Reading a helical minibinder's interface with a Tse2 toxin domain

A phenylalanine sits on one of the target's helices, with a methionine beside it, and together they offer a binder an oily patch among charged neighbours. The target is a Tse2 ADP-ribosyltransferase toxin domain-containing protein from Dothideomycetes, possibly just one domain of it, and the binder is an 81-residue helical miniprotein. All structures and outcomes here are computed, with each edit's effect inferred from how a model rates the interface, and nothing is measured.

Target sequence: MLIRLSRKVASGVNVERSRLVNWRSKRDFSLISIHSSFPASLLRLNAGAKSNLFDYQDQASIEYQSPRDGVRISERGVIYPAVFTNLPSVSNGAALMPNTFMMQEIIRTAVDQYVDDQENGISVERPVVFTIPKGTTIPRTLVLLREHTSRFSLQPSGPTALDALNNILDEFYLKYAEKQTAEEWLDNHDFASAVADDAEILWTSR

Starting binder: MEDFEEELDDLRRKFEERFNDDFREKMRKFYDRFLKFMRKVEKRGDFTEKTEEYFYEALEDFAELLDNLLKRYKKRKERKR

In silico complex, binder last:
């Protein structure tokens, strides 16, 4: 059943696919855990040097950035954290993942896309990887949510305007993260490191 | 597990056939790396309910990634003038 459902999602670029991802996220929107400190070393793939979360309705930003960086802005002009249960299924924060096989593939794809854009004369920022160490204390303006086995989201702790959230995240990365270009990060990490990290995240998940 | 490998292969082939040779090579490399990862997990004896859940999560992430690449490719073609 799940395998055939996954095949339908993979073969169809349509509303059904979005519904299945949202349905899985909402059905598993049990918010596995909320953290006051980093439970593992987590990576943020950023589309440039500055935090660049964007209004999810902005089509120009979607072309150059991950859809996961799109946030929903309410009628009041603020972003609510996902713990406000009436929000759409879009995660309202910076997506973070541990060094897993898929995170390495996501980073590699970002580098490949950057190179391709440069070769076609499209001006885009060089992607950056921020590494936040296990044990990092989270400032009270932010909250770290574990939404799935390997998916984390660094969200505002309460209603926050988009520009303010991006500034808060910039201050956070500046203070706590090791910054590398995505290319530098890939040069220092191989398949063996991802397998080791995958085992840790799989076994510590409850 | 065999069913998951079949799903991964089917996804690879569908996307490879829809794109130019550059995407086909990238898809082949993604497929090879994913298989190596799965085999390493198998060798550790780590096939549990949590491992299967992680593989499905990874497949969904991979499909999302490929969908984004397809959208960018289509928009690039639409901008040719």
């Amino acid at each position: 059943m799940l395998i055939r459902l996954s095949r339908k999602v993979a073969s169809g670029v349509n509303v059904e696919r979005s519904r299945l991802v949202n349905w899985r996220s909402k059905r598993d929107f049990s918010l596995i855990s909320i953290h006051s400190s980093f439970p593992a070393s987590l990576l943020r793939l950023n589309a440039g040097a500055k935090s660049n979360l964007f209004d999810y309705q902005d089509q120009a930003s979607i072309e150059y950035q991950s859809p996961r960086d799109g946030v929903r802005i309410s009628e009041r002009g603020v972003i609510y954290p996902a713990v406000f249960t009436n929000l759409p299924s879009v995660s309202n924060g910076a997506a973070l993942m541990p060094n897993t096989f898929m995170m390495q593939e996501i980073i590699r794809t970002a580098v490949d896309q950057y190179v391709d854009d440069q070769e076609n004369g499209i001006s885009v920022e060089r992607p950056v990887v921020f590494t936040i160490p296990k044990g990092t204390t989270i400032p009270r303006t932010l909250v770290l949510l574990r939404e799935h086995t390997s998916r984390f989201s660094l969200q505002p702790s309460g209603p926050t305007a988009l520009d303010a959230l991006n500034n808060i995240l910039d201050e956070f990365y500046l203070k706590y993260a090791e910054k590398q270009t995505a290319e530098e990060w890939l040069d220092n990490h191989d398949f063996a490191s991802a397998v080791a990290d995958d085992a840790e995240i799989l076994w510590t998940s409850r | 597990m065999e069913d998951f490998e079949e799903e991964l292969d089917d996804l690879r082939r569908k996307f490879e056939e829809r794109f130019n040779d550059d995407f086909r090579e990238k898809m082949r490399k993604f497929y090879d790396r994913f298989l190596k990862f799965m085999r390493k997990v198998e060798k550790r004896g780590d096939f549990t309910e949590k491992t299967e859940e992680y593989f499905y999560e990874a497949l969904e992430d991979f499909a999302e990634l490929l969908d984004n690449l397809l959208k960018r490719y289509k928009k690039r073609k639409e901008r040719k003038r």

That phenylalanine is the target's Phe101, and the binder's second helix lies against it. The binder's third helix runs from the target's Thr149 and Ser150 loop, past Met102 and Thr109, to Asp117. Each candidate edits the working design, meaning the best binder so far, and is compared with it.

Q: What does L65A+K71D do? Both sit on the binder's third helix, where Leu65 rests against target Thr109 and Lys71 has no lasting contact.

A: The pair is predicted to be damaging and is dropped. Ala65 only grazes target Ile106 and Thr109, Asp71 touches nothing steadily, and salt bridges to target Arg151 and Asp117 are lost elsewhere. Alanine probably leaves a gap that leucine fills, though the edits are not tested separately.

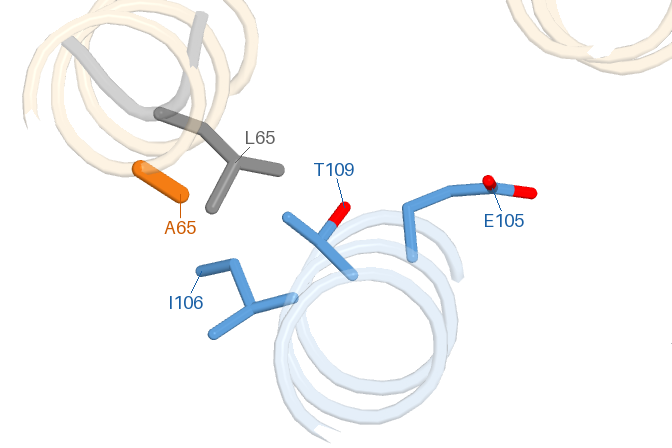
L65A near target Glu105, Ile106 and Thr109, with the old side chain gray, the new one orange and target residues blue. Throughout, dashed lines are the polar contacts of just the one model drawn; the description keeps to bonds found in a majority of the models.

Q: How about F15I, in the first helix, where Phe15 has no steady contact with the target?

A: This edit is predicted to be tolerated, with no real gain, so the working design stays. Ile15 is also out of contact, although the binder moves and its Glu57 loses a salt bridge to target Arg151. One hydrophobic residue can apparently stand in for another here.

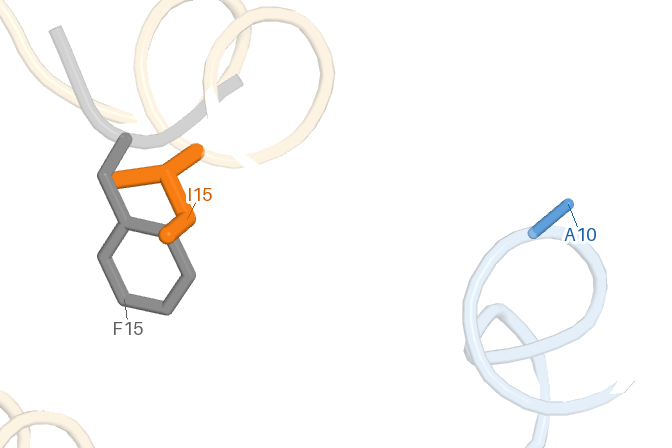
F15I, shown with target Ala10.

Q: What comes of E60G+D67P in the third helix? Glu60 brushes target Arg151, and Asp67 has no regular partner.

A: The prediction is that they are damaging, and neither is kept. Gly60 skims target Arg27, Pro67 makes no steady contact, and binder Leu65 comes away from target Thr109. Glycine is flexible and proline lacks a backbone hydrogen bond donor, so either could unsettle this contact-rich helix.

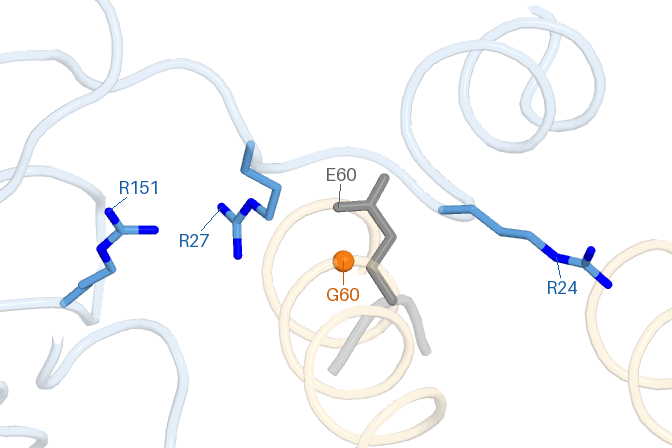
E60G, with target Arg24, Arg27 and Arg151.

Q: What about N20D+K40E? Asn20 is in a loop with no stable target contact, while Lys40, on the second helix, lightly touches target Phe191 and Val195.

A: Together they are predicted to be advantageous, and this becomes the working design. Neither new residue holds a steady contact, and the bridge from binder Glu57 to target Arg151 disappears. The contacts do not explain the gain, and neither edit can claim it alone.

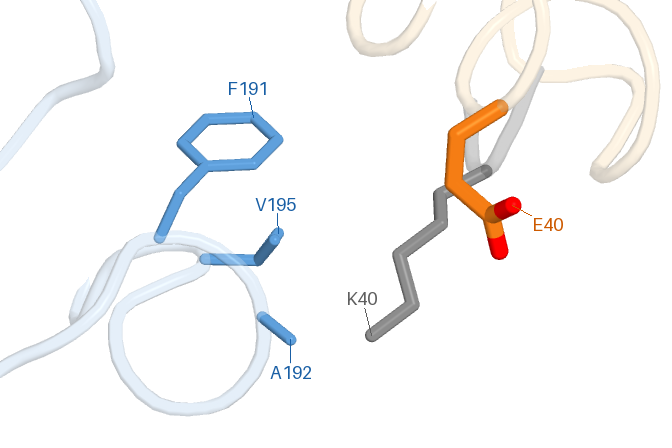
K40E beside target Phe191, Ala192 and Val195.

Q: How does Y54N+A58L fare? On the third helix, Tyr54 lies against target Thr100, Thr149 and Ser150, and Ala58 just reaches target Met102.

A: It is predicted to be severely damaging and is discarded. Asn54 keeps contact with Thr149 and hydrogen bonds to it, but leaves Thr100 and Ser150, while Leu58 presses on Met102. A small amide may be unable to replace the ring's broad surface, though the bulkier leucine could share the blame.

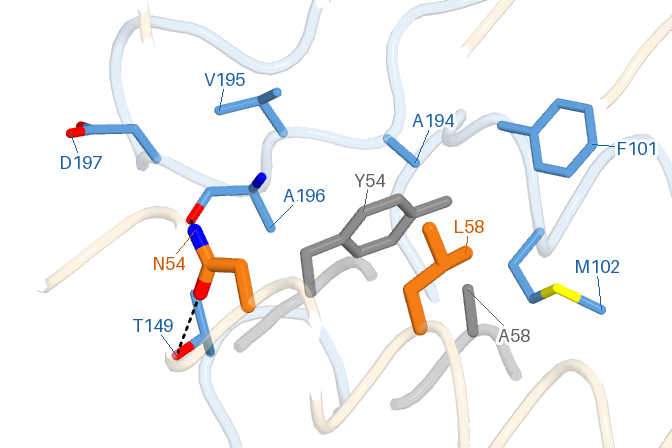
Y54N+A58L, with target Phe101, Met102, Thr149 and the stretch from Ala194 to Asp197.

Q: And D10W+Y54K? Asp10, in the first helix, has no lasting contact, and Tyr54 again starts against target Thr100, Thr149 and Ser150.

A: Here too the predicted effect is severely damaging, and the working design stands. Trp10 leans on target Arg7. Lys54 touches target Thr149 and Leu202 and hydrogen bonds to the latter's backbone. Both candidates lacking Tyr54 fall steeply despite new hydrogen bonds, which suggests that the ring matters, although each carries a second edit.

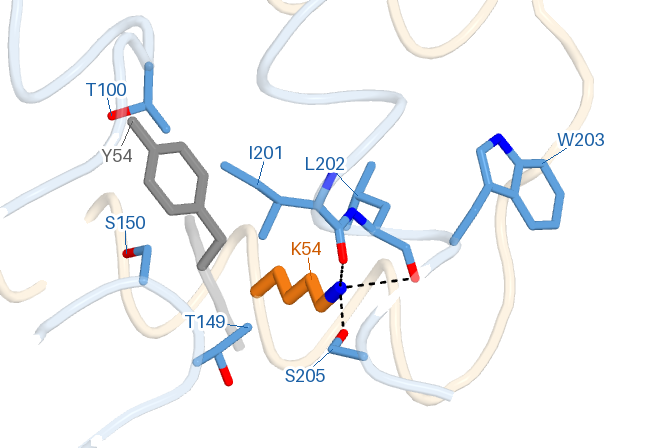
Y54K among target Thr100, Thr149, Ser150, Ile201, Leu202, Trp203 and Ser205.

Q: What happens with R72D+K80V, late in the third helix? Arg72 lies along target Tyr64 and forms a salt bridge with target Asp117, and Lys80 grazes target Asn120.

A: This candidate is predicted to be damaging and is set aside. Asp72 makes only glancing contact with target Gln113, and Val80 has no steady partner. A likely cost is trading a long, positive side chain that pairs with Asp117 for a short one of the same charge as that aspartate.

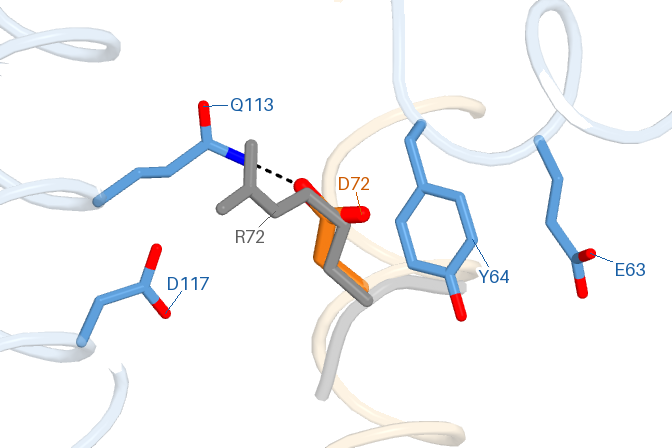
R72D, with target Glu63, Tyr64, Gln113 and Asp117.

Q: What does D46Y+E52D bring? Asp46 sits in the loop before the third helix and Glu52 within that helix, neither steadily touching the target.

A: A damaging result is predicted, so both are left behind. Tyr46 brushes target Val195, Asp52 stays out of contact, and binder Glu60 gains a salt bridge to target Arg24. These contacts give no clear reason for the decline.

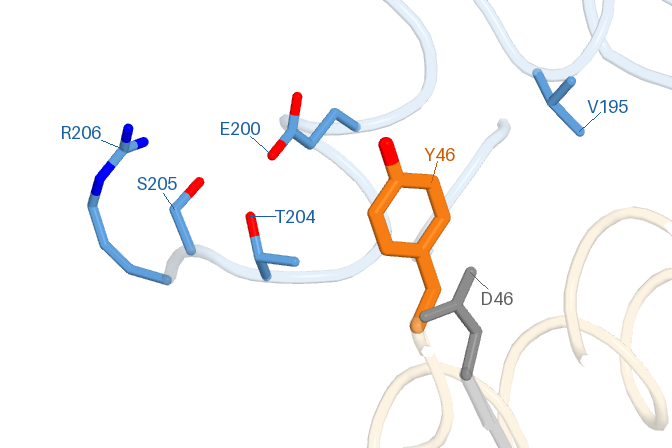
D46Y, with target Val195, Glu200, Thr204, Ser205 and Arg206.

Q: Where does F30K+G45R lead? Phe30, on the second helix, rests against target Phe101 and Glu105, while Gly45, in the following loop, has no steady contact.

A: The combination is predicted to be advantageous and joins N20D+K40E in the working design. Lys30 forms a salt bridge with Glu105 and a hydrogen bond to target Thr109. Arg45 reaches target Ala199 and Trp203, and binder Phe34 picks up target Met102. Lysine plausibly suits the acidic neighbour better than a ring does, and arginine extends the interface, so either or both may help.

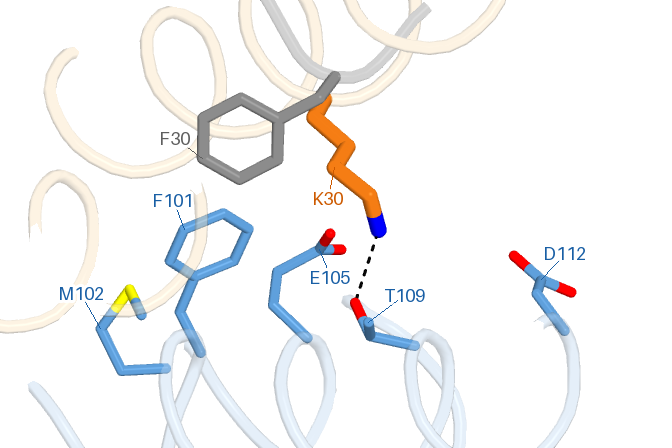
F30K, with target Phe101, Met102, Glu105, Thr109 and Asp112.

Q: What is the effect of E40L+A58L? Glu40 on the second helix now lies against target Phe191, and Ala58 on the third barely meets target Met102.

A: These edits are predicted to be damaging and are not adopted. Leu40 contacts target Phe191 and Val195, but Leu58 only skims Met102. Meanwhile binder Arg33 loses target Phe101, and binder Phe34 loses Met102. Both candidates containing A58L decline, hinting that extra bulk there disturbs the fit, though the edit is never isolated.

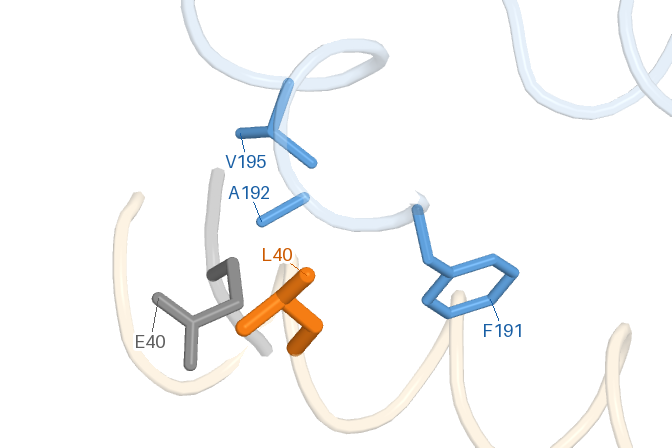
E40L beside target Phe191, Ala192 and Val195.

Q: How does the second helix respond to F34L+R44L? Phe34 spans target Phe101 and Met102, and Arg44 lies against target Val195.

A: The change is predicted to be damaging, leaving the working design as it is. Leu34 keeps Phe101 but not Met102, Leu44 has no steady contact, and binder Arg45 slips off target Ala199. Both replacements probably lack the reach of the originals, and their shares of the loss cannot be separated.

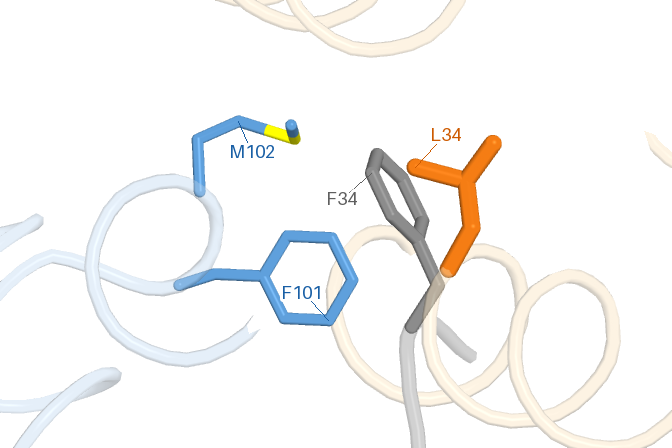
F34L, with target Phe101 and Met102.

Q: What about R45M alone? Arg45 extends from its loop onto target Ala199 and Trp203.

A: Methionine is predicted to be tolerated, with essentially no change, so arginine stays. Met45 keeps both partners and adds target Leu202. This suggests that a long side chain able to lie against this hydrophobic patch serves about equally well with or without a positive charge.

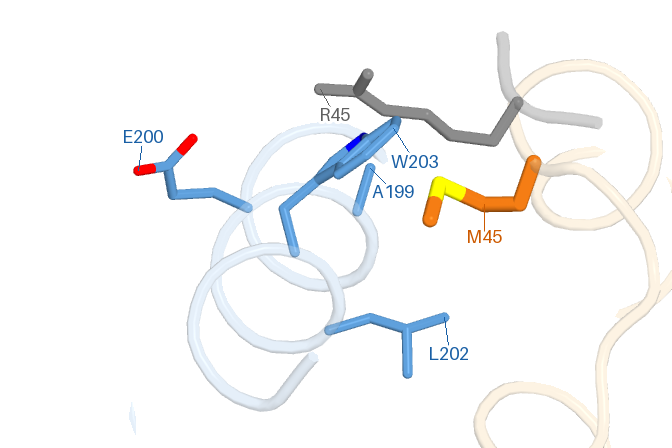
R45M, with target Ala199, Glu200, Leu202 and Trp203.

Q: What does F23E do, given that Phe23 on the second helix has no lasting contact with the target?

A: The edit is predicted to be advantageous and is carried into the working design. Glu23 has no steady contact either, but the binder resettles. Its Arg44 moves from target Val195 to Ala196, its Leu59 meets target Leu20, and its Glu40 and Ala63 lose contacts. The benefit seems indirect, and this reshuffling does not clearly account for it.

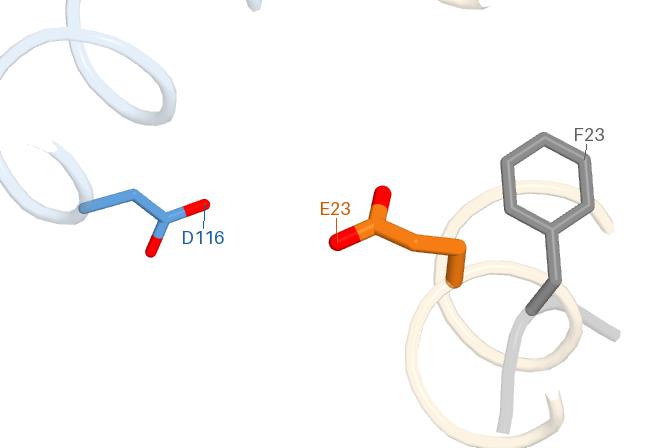
F23E, shown with target Asp116.

Q: How about E57D? From the third helix, Glu57 nestles against target His148 and Thr149 and hydrogen bonds to the backbone and side chains of target Thr149 and Ser150.

A: On its own, this edit is predicted to be damaging, and glutamate is retained. Asp57 keeps only hydrogen bonding to Thr149, and binder Lys30 loses its bridge to target Glu105. The charge is unchanged, so the likely problem is length: with one methylene fewer, the carboxylate cannot engage the whole loop.

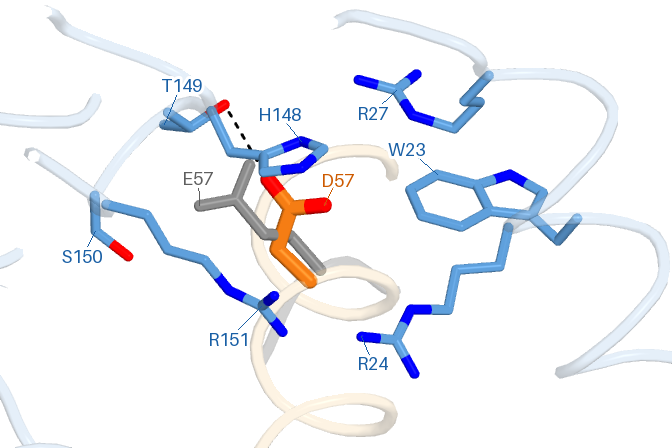
E57D, with target Trp23, Arg24, Arg27 and the loop from His148 to Arg151.

Q: What comes of F47E+R72Y? Phe47 is a loop residue without steady target contact, while Arg72, on the third helix, touches target Gln113 and bridges to target Asp117.

A: They are predicted to be damaging, and neither is taken up. Tyr72 contacts and hydrogen bonds to both Gln113 and Asp117 but cannot form a salt bridge. Glu47 stays out of contact, and binder Arg44 leaves target Ala196 and Ala199. Both replacements of Arg72 give up the charge pair, a plausible shared cause, though their companion edits may contribute.

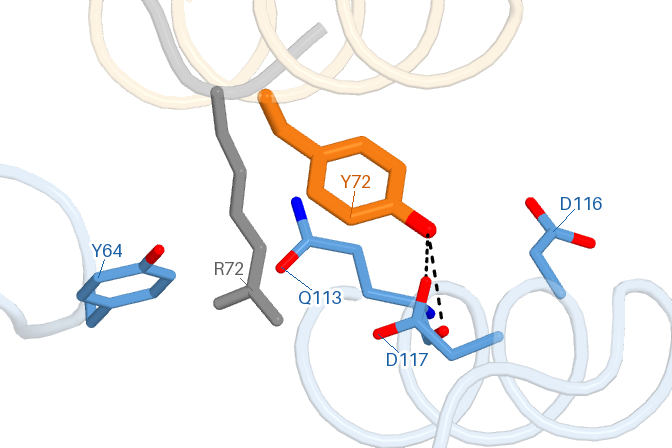
R72Y, with target Tyr64, Gln113, Asp116 and Asp117.

The best design overall carries N20D+F23E+F30K+K40E+G45R. It is predicted to be far better than the starting binder, and its interface is modelled with confidence.

Final binder: MEDFEEELDDLRRKFEERFDDDEREKMRKKYDRFLKFMREVEKRRDFTEKTEEYFYEALEDFAELLDNLLKRYKKRKERKR

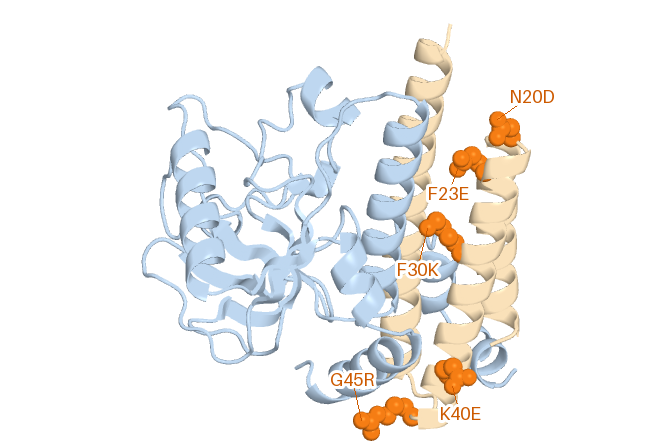
The whole final complex, with the target pale blue, the binder pale orange and side chains that differ from the start as orange spheres.

So what does this target want? At the hydrophobic centre, the predictions favor aromatic cover for target Phe101 and Met102, supplied by binder Phe34, Phe37 and Phe62, with Leu65 against target Ile106 and Thr109. At the target's Thr149 and Ser150 loop, they favor the ring of binder Tyr54, which also reaches target Asp198, Ile201 and Leu202, and the full length of binder Glu57. Binder position 45 accommodates a long side chain, arginine or methionine, against target Ala199 and Trp203.

Around these contacts, the favored design matches charges. Binder Lys30 and Arg33 face target Glu105, binder Arg72 and Arg76 face target Asp117, and binder Asp61 and Glu64 face target Arg68 and Arg151, although none of these is tested alone. It also has acidic residues at binder positions 20, 23 and 40, for reasons the contacts leave open.

The predictions argue most directly against shortening Glu57. On the evidence of paired edits, they also discourage replacing Tyr54, shrinking Phe34 or Leu65, enlarging Ala58, removing the positive charge at position 72, and putting glycine or proline into the third helix.